# Tyrosines, charges and close fits: a helical binder on ZapA

The most distinctive feature of this site is a tyrosine on a long target helix, ringed by binder side chains that touch its aromatic face and reach its polar hydroxyl. It belongs to ZapA, a cell division protein, here from an unclassified Clostridium. The binder is a minibinder of three helices. Structures and outcomes alike were computed, not measured: each effect was judged by how favorably a structure prediction model rated the modelled interface before and after the change.

Target, ZapA: MAKQYIDVLIDGKVYSLGGSETEGYVQQIATYLNGKIFQLKAQPGFLKMPEDYQSIMTYLNLADDYFKEKESAKHLHPTKRAWKKRHTV
Starting binder: SLEELEKEIREKLALVEKMRKEFKEKLERKIKELEEKGDAESKMIVKALKKLGRLFEKIAEDAVEELKNGRPEEAELAIVVLAIIFARFMNS

Predicted structure:
């Protein structure tokens, strides 16, 4: 099954993400995550934690920010102004 | 076209369900391994993994709900977040 892949750089490693997501959006979120990782690495003691824990903390931060953006609504849930009911006919 | 939308939804649902299944399987194996070690560091990591599992599942549920309601654009952020976490976790 051939899927369109988007290469993203996260924390110095390249990942190929399969899917039909908007490429610009994927790169935007990856850039955001790289900034979060940079901030976490700058915190005292972070790099002394087990590497597994460091990774999990980055994932938890991204997931938490997803829910914050979802609650803000305007930027992550474009108002449903443009959706029509044609999909349900 | 409606046919293209239906195909997009089916493909995205399949992707989300695959990620949910594989993520859960690896998460459970990792938690079991760490619980068997039982030291303080492993217990700390297990707590974080369990929280990650809950959040990943909630994000997946958001994506599935929007897709089943015919709103793949509304599922886009959730799917990207899942895909990034999945790619890093499964390849770690």
């Amino acid at each position: 099954m051939a899927k369109q892949y988007i290469d993203v750089l996260i924390d110095g490693k390249v990942y190929s993400l399969g899917g039909s997501e908007t490429e610009g959006y994927v790169q935007q979120i990856a850039t955001y995550l790289n900034g979060k990782i940079f901030q976490l690495k700058a915190q005292p003691g972070f790099l002394k934690m087990p590497e597994d824990y460091q990774s999990i903390m980055t994932y938890l931060n991204l997931a938490d920010d997803y829910f914050k953006e979802k609650e803000s609504a305007k930027h992550l849930h474009p108002t449903k102004r443009a959706w029509k009911k044609r999909h349900t006919v | 076209s409606l046919e293209e939308l239906e195909k997009e939804i089916r493909e995205k649902l399949a992707l989300v369900e695959k990620m949910r299944k594989e993520f859960k399987e690896k998460l459970e194996r990792k938690i079991k391994e760490l619980e068997e070690k039982g030291d303080a560091e492993s217990k700390m990591i297990v707590k974080a993994l369990k929280k990650l599992g809950r959040l990943f599942e909630k994000i997946a549920e958001d994506a599935v709900e929007e897709l089943k309601n015919g709103r793949p654009e509304e599922a886009e952020l959730a799917i990207v977040v899942l895909a990034i976490i999945f790619a890093r976790f499964m390849n770690s």

The tyrosine is target Tyr66. In the starting model, binder Asp62 hydrogen-bonded to it, while Ile59, Leu77, Ala78 and Val81 lay against it. Nearby, target Tyr59, Leu60 and Leu62 continued the greasy helical surface, and a strand carrying Tyr15 and Leu17 formed the other edge of the site. Each mutant below is compared with the running best at that point.

## Small residues on the third helix

The first mutant placed valine at Ala83, on the binder's third helix. Annotation for this mutation: predicted affinity-reducing, and the starting design stayed the running best. Ala83 had only grazed target Leu17, whereas valine made fuller contact with it. The contacts therefore do not explain the loss.

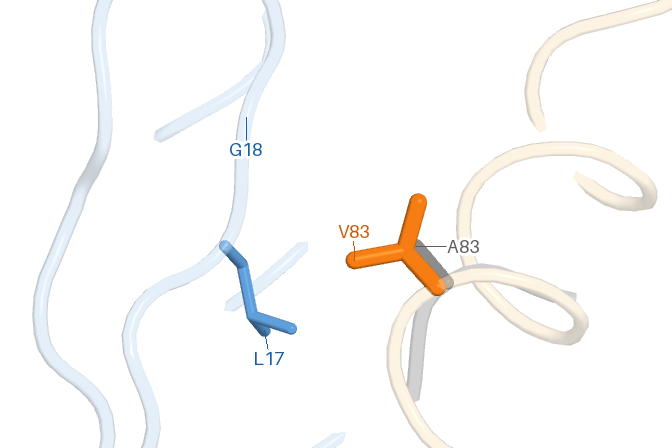
Valine (orange) in place of binder Ala83 (gray), near target Leu17 and Gly18 (blue). Here and below, any dashes link polar atoms that lie close in one sampled model; a bond that most other predictions lack is treated as absent in the text.

The second mutant carried methionine in place of Ala78, further up the same helix. I'd call this mutation a clear loser for binding the target, by a large predicted margin, and it was dropped. Alanine had rested against target Tyr66; the methionine mutant gave no trustworthy placement at the interface. Probably the longer side chain did not fit in the space beside the ring.

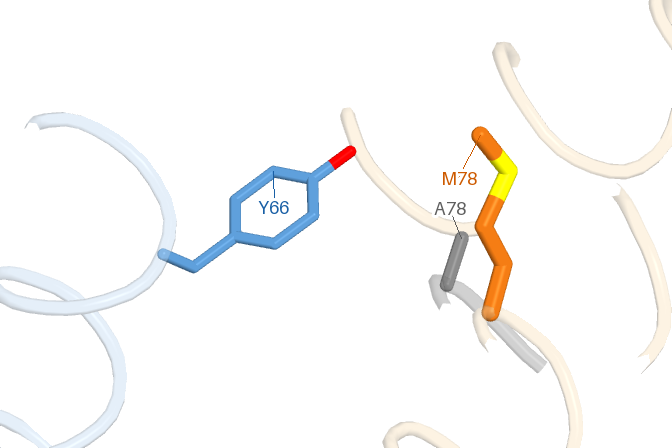
Methionine in place of binder Ala78, beside target Tyr66.

Next came isoleucine in place of Ala87, near the strand edge. The binder with this mutation was a weaker predicted hit than the running best, which stayed unchanged. Isoleucine kept alanine's contact with target Tyr15 and added Leu17, and Arg88 formed a salt bridge with target Asp11. More contacts did not mean a better prediction; the added bulk may have carried a cost that they do not show.

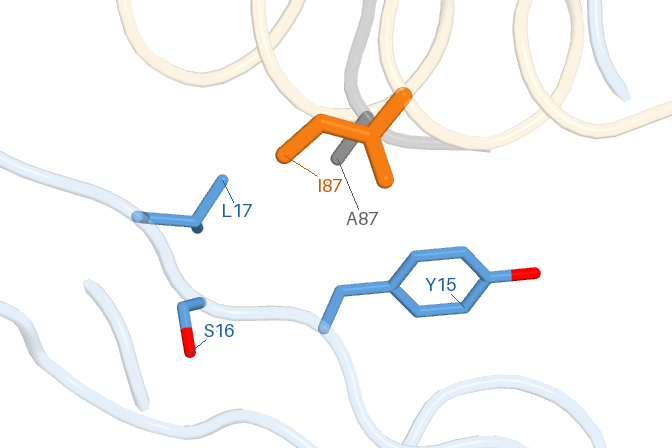
Isoleucine in place of binder Ala87, near target Tyr15, Ser16 and Leu17.

## Positions on the first two helices

Asparagine then replaced Lys30 on the first helix. Assuming the binder acquires this mutation, the complex with the target is predicted to be far less stable, so lysine was kept. Lys30 had formed a salt bridge with target Asp52. Asparagine is polar but uncharged and cannot replace that ionic pairing, the likely reason the modelled interface lost its definition.

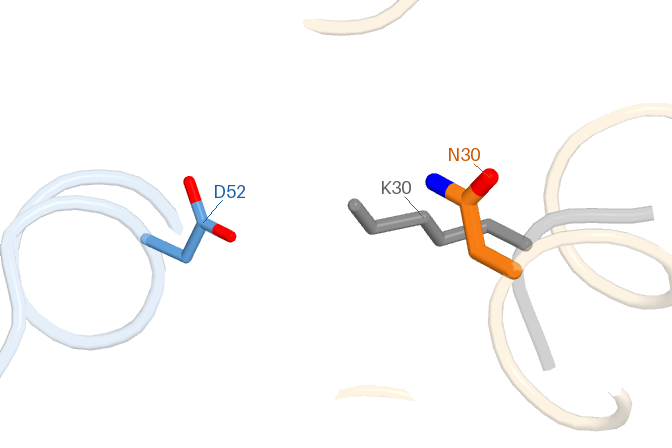
Asparagine in place of binder Lys30, near target Asp52.

A double mutant followed, with isoleucine in place of Leu5 on the first helix and phenylalanine in place of Ile45 on the second. Annotation for the pair: strongly affinity-reducing, as predicted, and neither was carried forward. Leu5 had no lasting contact with the target, while Ile45 lightly touched target Pro50, Tyr53 and Ile56. The larger phenylalanine may have been hard to seat there, but the pair was never separated and the model placed neither residue reliably.

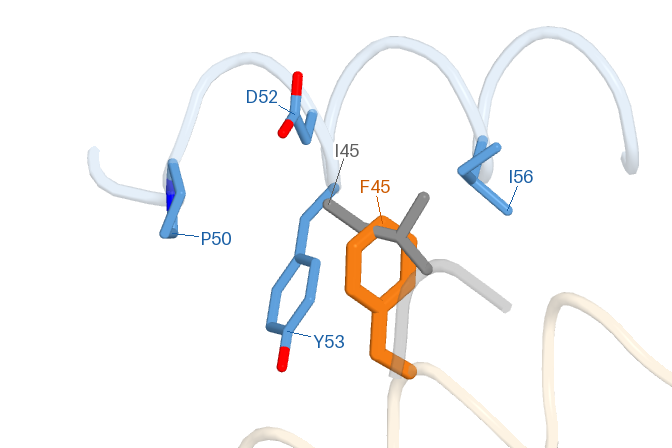
Phenylalanine in place of binder Ile45, near target Pro50, Asp52, Tyr53 and Ile56.

Glutamate was next tried in place of Asp62, low on the second helix. I'd call this mutation a heavy loser for binding the target, on the prediction, and aspartate stayed. Asp62 had both hydrogen-bonded to target Tyr66 and lain against it. Glutamate has the same charge but a longer side chain, so length, rather than charge, probably upset the arrangement; the new pose was too uncertain to show how.

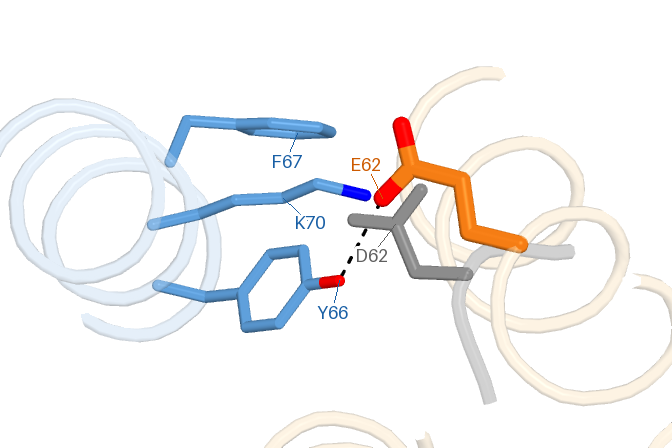
Glutamate in place of binder Asp62, near target Tyr66, Phe67 and Lys70.

## The loop and the third helix

Two mutations were then made together near the turn between helices two and three: arginine in place of Lys68 and aspartate in place of Arg71. The binder with both was a weaker predicted hit than the running best, which did not change. Neither position held steady contact with the target before or after. Elsewhere, Ile84 gained target Ile10 and Arg88 gained a salt bridge with target Asp11, so the contacts leave the loss unexplained.

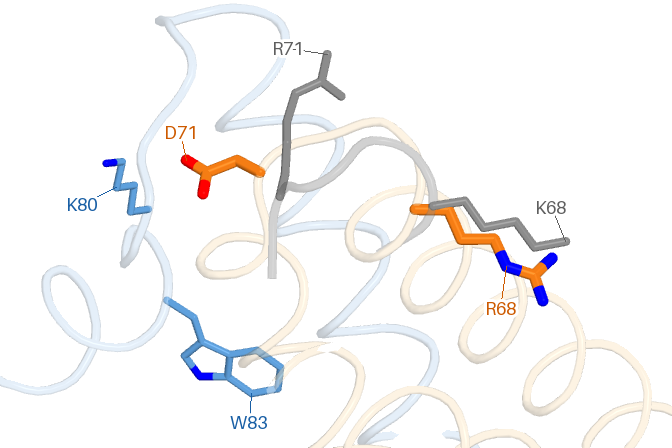
Arginine in place of binder Lys68 and aspartate in place of Arg71, with target Lys80 and Trp83.

The next mutant combined methionine in place of Pro72, at the start of the third helix, with glycine in place of Ile84, near its middle. Assuming the binder acquires both, the complex is predicted to be much less stable, and both were discarded. Pro72 had no steady target contact, but Ile84 had packed against target Ile29 and Leu62. Glycine has no side chain to fill that greasy space, a plausible cause, though the proline change cannot be excluded.

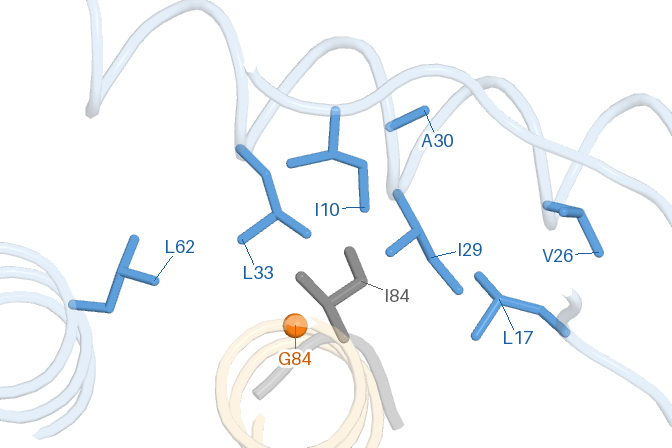
Glycine in place of binder Ile84, amid target Ile10, Leu17, Val26, Ile29, Ala30, Leu33 and Leu62.

A triple mutant put glutamine in place of Glu8, methionine in place of Ala48 and valine in place of Phe89. Annotation for the set: predicted to be severely affinity-reducing, so the running best stood. Glu8 had no steady contact. Ala48 had fitted against target Tyr53 and Ile56, and Phe89 against the ring of Tyr59. Crowding at 48 and a lost aromatic ring at 89 are both possible causes, and the trial cannot apportion blame.

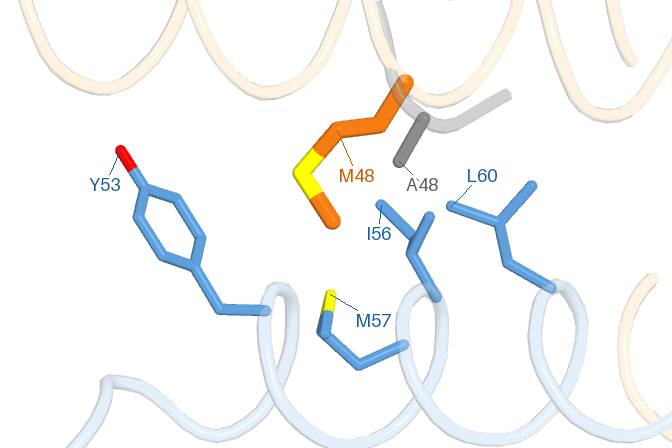
Methionine in place of binder Ala48, near target Tyr53, Ile56, Met57 and Leu60.

Tyrosine in place of Arg88, on the third helix, came next. I'd call this mutation neutral for binding the target, by prediction, and arginine was retained. Arg88 had touched target Ile10, Tyr15 and Tyr59; tyrosine kept Tyr59, gave up the other two and reached Ser55 instead. Losses and gains seem to have roughly balanced.

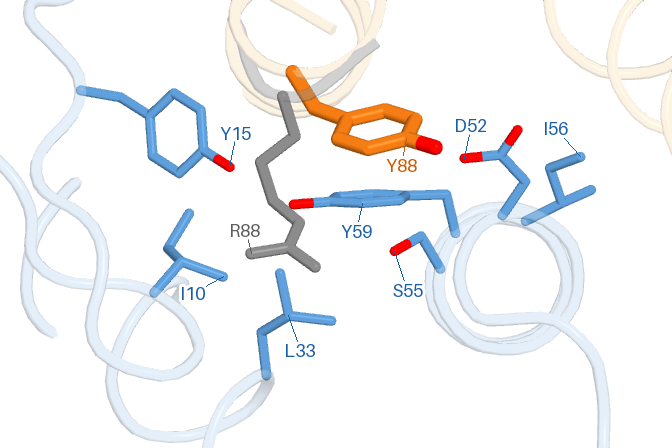
Tyrosine in place of binder Arg88, near target Ile10, Tyr15, Leu33, Asp52, Ser55, Ile56 and Tyr59.

## The end of the third helix and its neighbors

Aspartate then replaced Asn91, close to the binder's C-terminus. The binder with this mutation was a far stronger predicted hit than the running best and took its place. Asparagine had only skimmed target Tyr15. Aspartate packed against that tyrosine and formed a salt bridge with target Lys13, so the new negative charge facing a lysine is the likeliest reason for the gain.

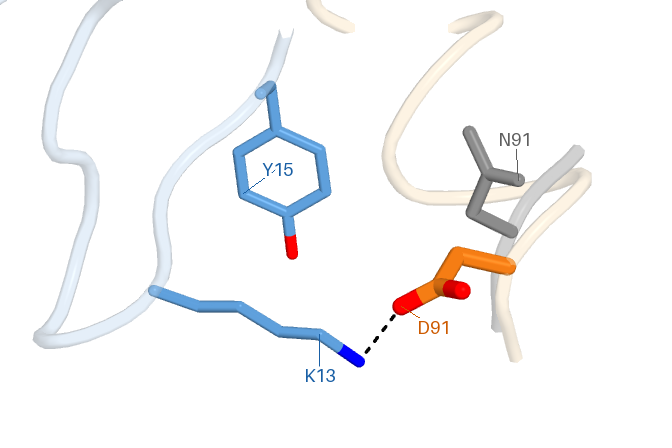
Aspartate in place of binder Asn91, near target Lys13 and Tyr15.

On this new background, a triple mutant carried histidine in place of Lys18, isoleucine in place of Leu55 and tyrosine in place of Leu77. Assuming the binder acquires all three, the complex is predicted to be less stable, and none was kept. Position 18 had no steady contact. Isoleucine 55 held target Ala63 and Phe67 more loosely than leucine had; tyrosine 77 gained Ile29 but lost Trp83. Glu76 also lost a hydrogen bond to Thr22. The three effects were not separated.

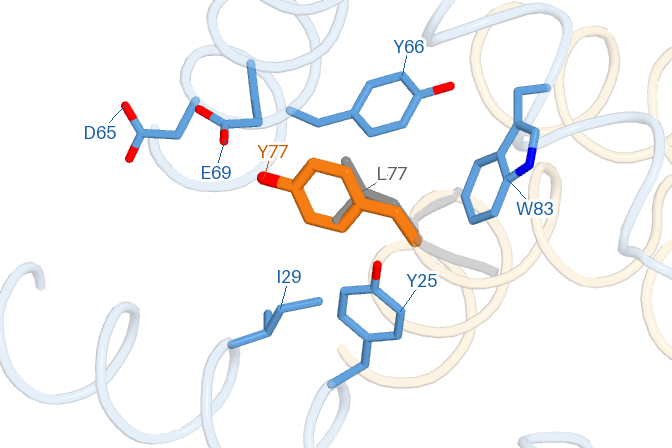
Tyrosine in place of binder Leu77, near target Tyr25, Ile29, Asp65, Tyr66, Glu69 and Trp83.

Methionine in place of Ala87 was then paired with leucine in place of Phe89. Annotation for the pair: strongly affinity-reducing, in the model's estimate, and the running best was unchanged. Ala87 had sat against target Tyr15 and Phe89 against Tyr59. As with isoleucine earlier, extra bulk at 87 went with a loss, but here the missing aromatic ring at 89 may have contributed as well.

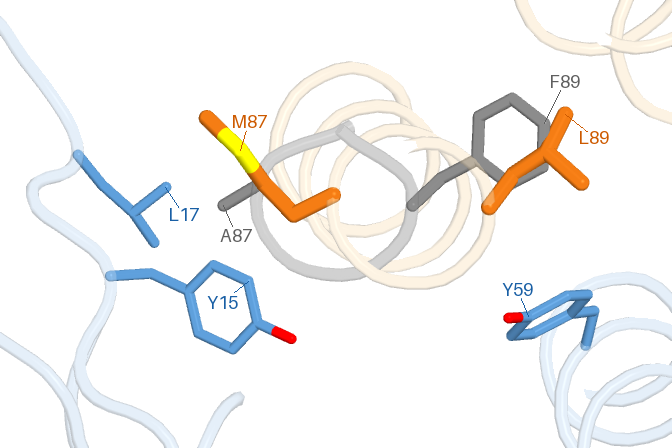
Methionine in place of binder Ala87 and leucine in place of Phe89, near target Tyr15, Leu17 and Tyr59.

Another pair put methionine in place of Leu15 on the first helix and serine in place of Leu52 on the second. I'd call this combination a severe loser for binding the target, as predicted, and it was rejected. Leu15 had only brushed target Gly18 and Gly19, whereas Leu52 had packed on Tyr59 and Leu60. Small, polar serine is a poor match for that greasy surface, which makes it the likelier culprit, though not a proven one.

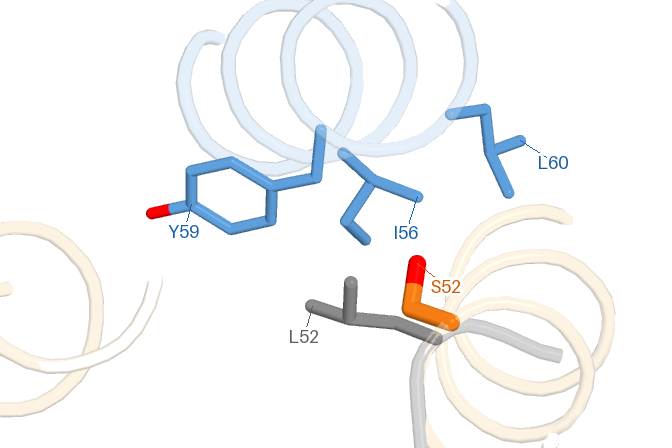
Serine in place of binder Leu52, near target Ile56, Tyr59 and Leu60.

## Around Tyr59 and the strand edge

A triple mutant followed: histidine in place of Leu15, alanine in place of Leu55 and methionine in place of Arg88. The binder with these mutations was a stronger predicted hit than the running best, and all three were carried forward. Methionine 88 kept arginine's contacts with target Ile10, Tyr15 and Tyr59, and its backbone gained a hydrogen bond to Tyr59. Uncharged methionine may suit these largely nonpolar neighbors. Histidine 15 still touched lightly, and alanine 55 kept Phe67 but lost Ala63, so credit cannot be divided.

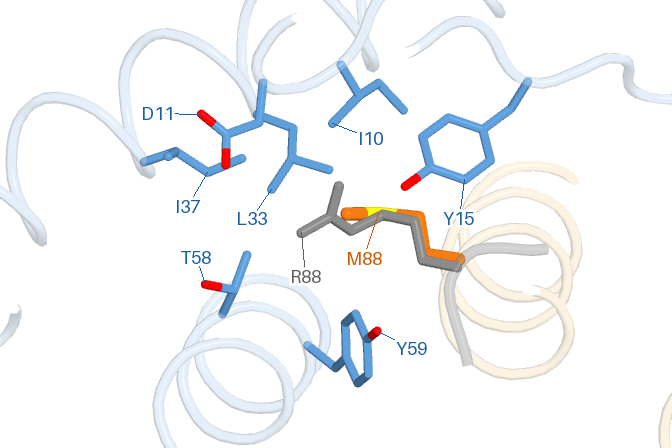
Methionine in place of binder Arg88, near target Ile10, Asp11, Tyr15, Leu33, Ile37, Thr58 and Tyr59.

Three conservative mutations were then combined: leucine in place of Met44, valine in place of Ile84 and glutamate in place of Asp91. Assuming the binder acquires them, the complex is predicted to be less stable, so the running best stood. Leucine 44 lost target Pro50, and valine 84 exchanged Ile29 for Leu62. Glutamate 91 still packed on Tyr15 but no longer formed the salt bridge with Lys13, perhaps the costliest change, though the trial does not isolate it.

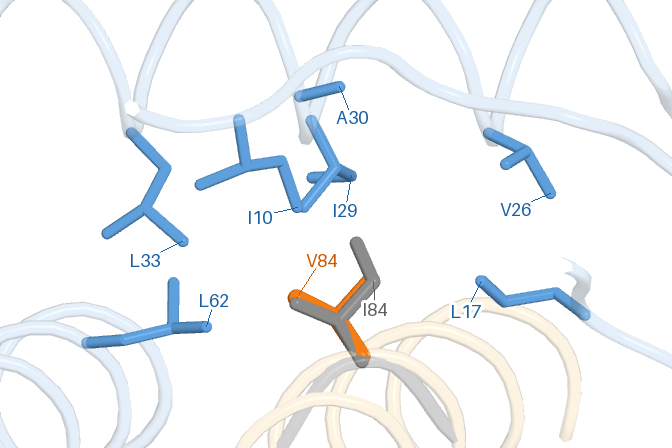
Valine in place of binder Ile84, amid target Ile10, Leu17, Val26, Ile29, Ala30, Leu33 and Leu62.

Glutamine in place of His15 was next joined with glutamate in place of Ala83. Annotation for the pair: affinity-neutral, by prediction, and neither was adopted. Glutamine 15 touched the same glycine-rich turn as lightly as histidine had. Glutamate 83 made a hydrogen bond to the backbone of target Gly19 but also lay close to Glu21, and that like-charge repulsion may have offset the gain.

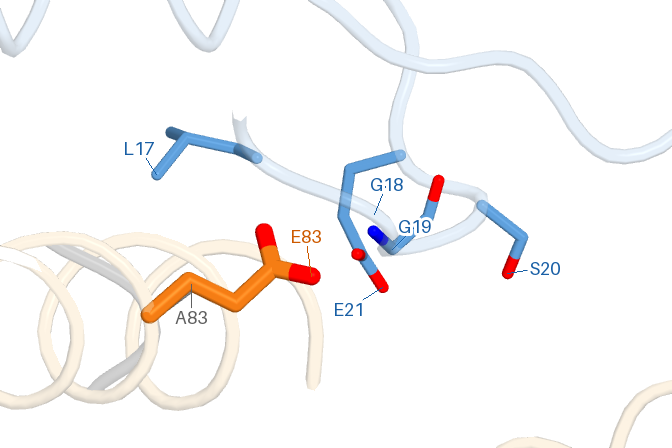
Glutamate in place of binder Ala83, near target Leu17, Gly18, Gly19, Ser20 and Glu21.

## The start of the third helix

Glutamine in place of Arg71, in the loop, was paired with arginine in place of Glu76, just inside the third helix. I'd call the pair a winner for binding the target, as predicted, and both became part of the running best. Residue 71 again had no steady contact. Glutamate 76 had hydrogen-bonded to target Thr22; arginine gave that up, kept Tyr25 and packed on Glu21. Replacing a negative charge with a positive one near this acidic residue is a reasonable explanation. Lys12 also formed a salt bridge with Glu21.

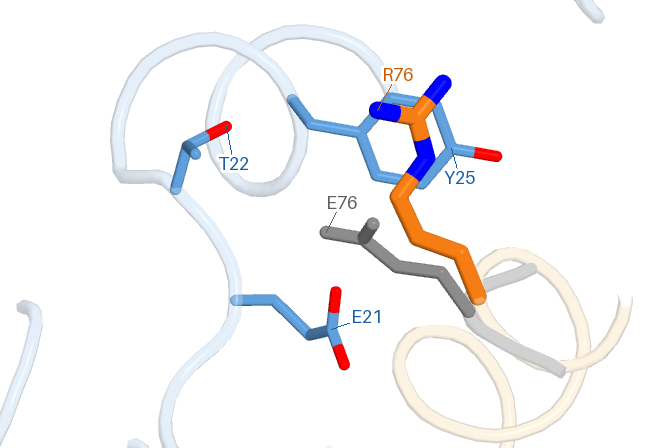
Arginine in place of binder Glu76, near target Glu21, Thr22 and Tyr25.

The last mutant combined aspartate in place of Glu11, lysine in place of Arg76 and phenylalanine in place of Ile84. The binder with these was a comparable predicted hit to the running best, which was left as it was. Aspartate 11 lost target Met1, while lysine 76 kept both Glu21 and Tyr25. Phenylalanine 84 reached several more greasy residues, including Val8, Leu17 and Val26, yet contacts were lost elsewhere, which may be why no net gain appeared.

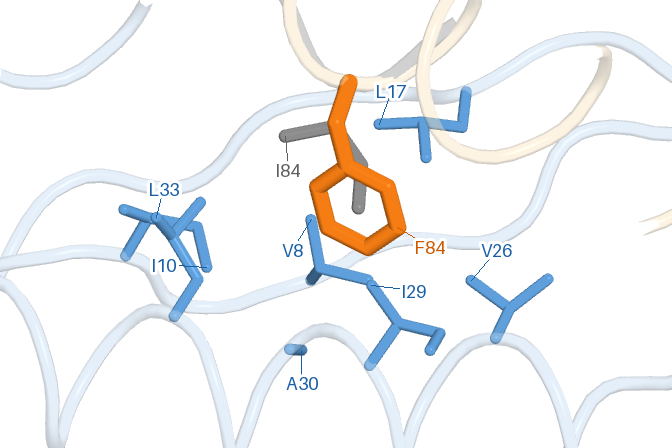
Phenylalanine in place of binder Ile84, amid target Val8, Ile10, Leu17, Val26, Ile29, Ala30 and Leu33.

The overall best was therefore the mutant with Gln71 and Arg76, built on Asp91, His15, Ala55 and Met88. It was predicted to bind far more strongly than the starting design.

Final binder: SLEELEKEIREKLAHVEKMRKEFKEKLERKIKELEEKGDAESKMIVKALKKLGRAFEKIAEDAVEELKNGQPEEARLAIVVLAIIFAMFMDS

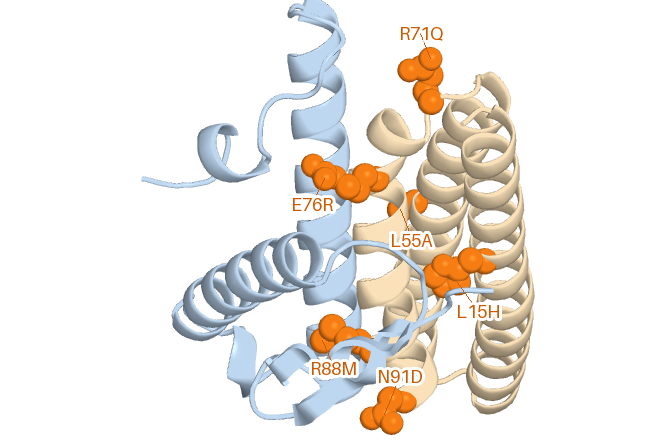
The whole final complex, target pale blue and binder pale orange, with side chains that differ from the start as orange spheres.

## What this target wants from a binder

The predictions favor charges that answer the target's own. The clearest case is aspartate at 91, facing target Lys13; glutamate there lost the salt bridge in a weaker combination. Lysine at 30 suits Asp52, and a positive residue at 76 appears to suit Glu21, though its effect was never isolated. Aspartate at 62 should stay, since even glutamate failed beside Tyr66.

Between these charges, the predictions favor a greasy surface. Leucine at 52 and a substantial nonpolar residue at 84 look valuable, as does phenylalanine at 89 against Tyr59, though all three were tested only in combinations. Position 88 tolerated tyrosine, and methionine there belonged to an improved design.

Alanine is the safer choice at 78 and 87, and probably at 48, where larger residues accompanied losses. At 83, valine was worse but glutamate came through in a neutral pair, so size alone is not the rule. Above all, added contacts were no guarantee of a better prediction. Whether any of these designs truly binds remains unknown.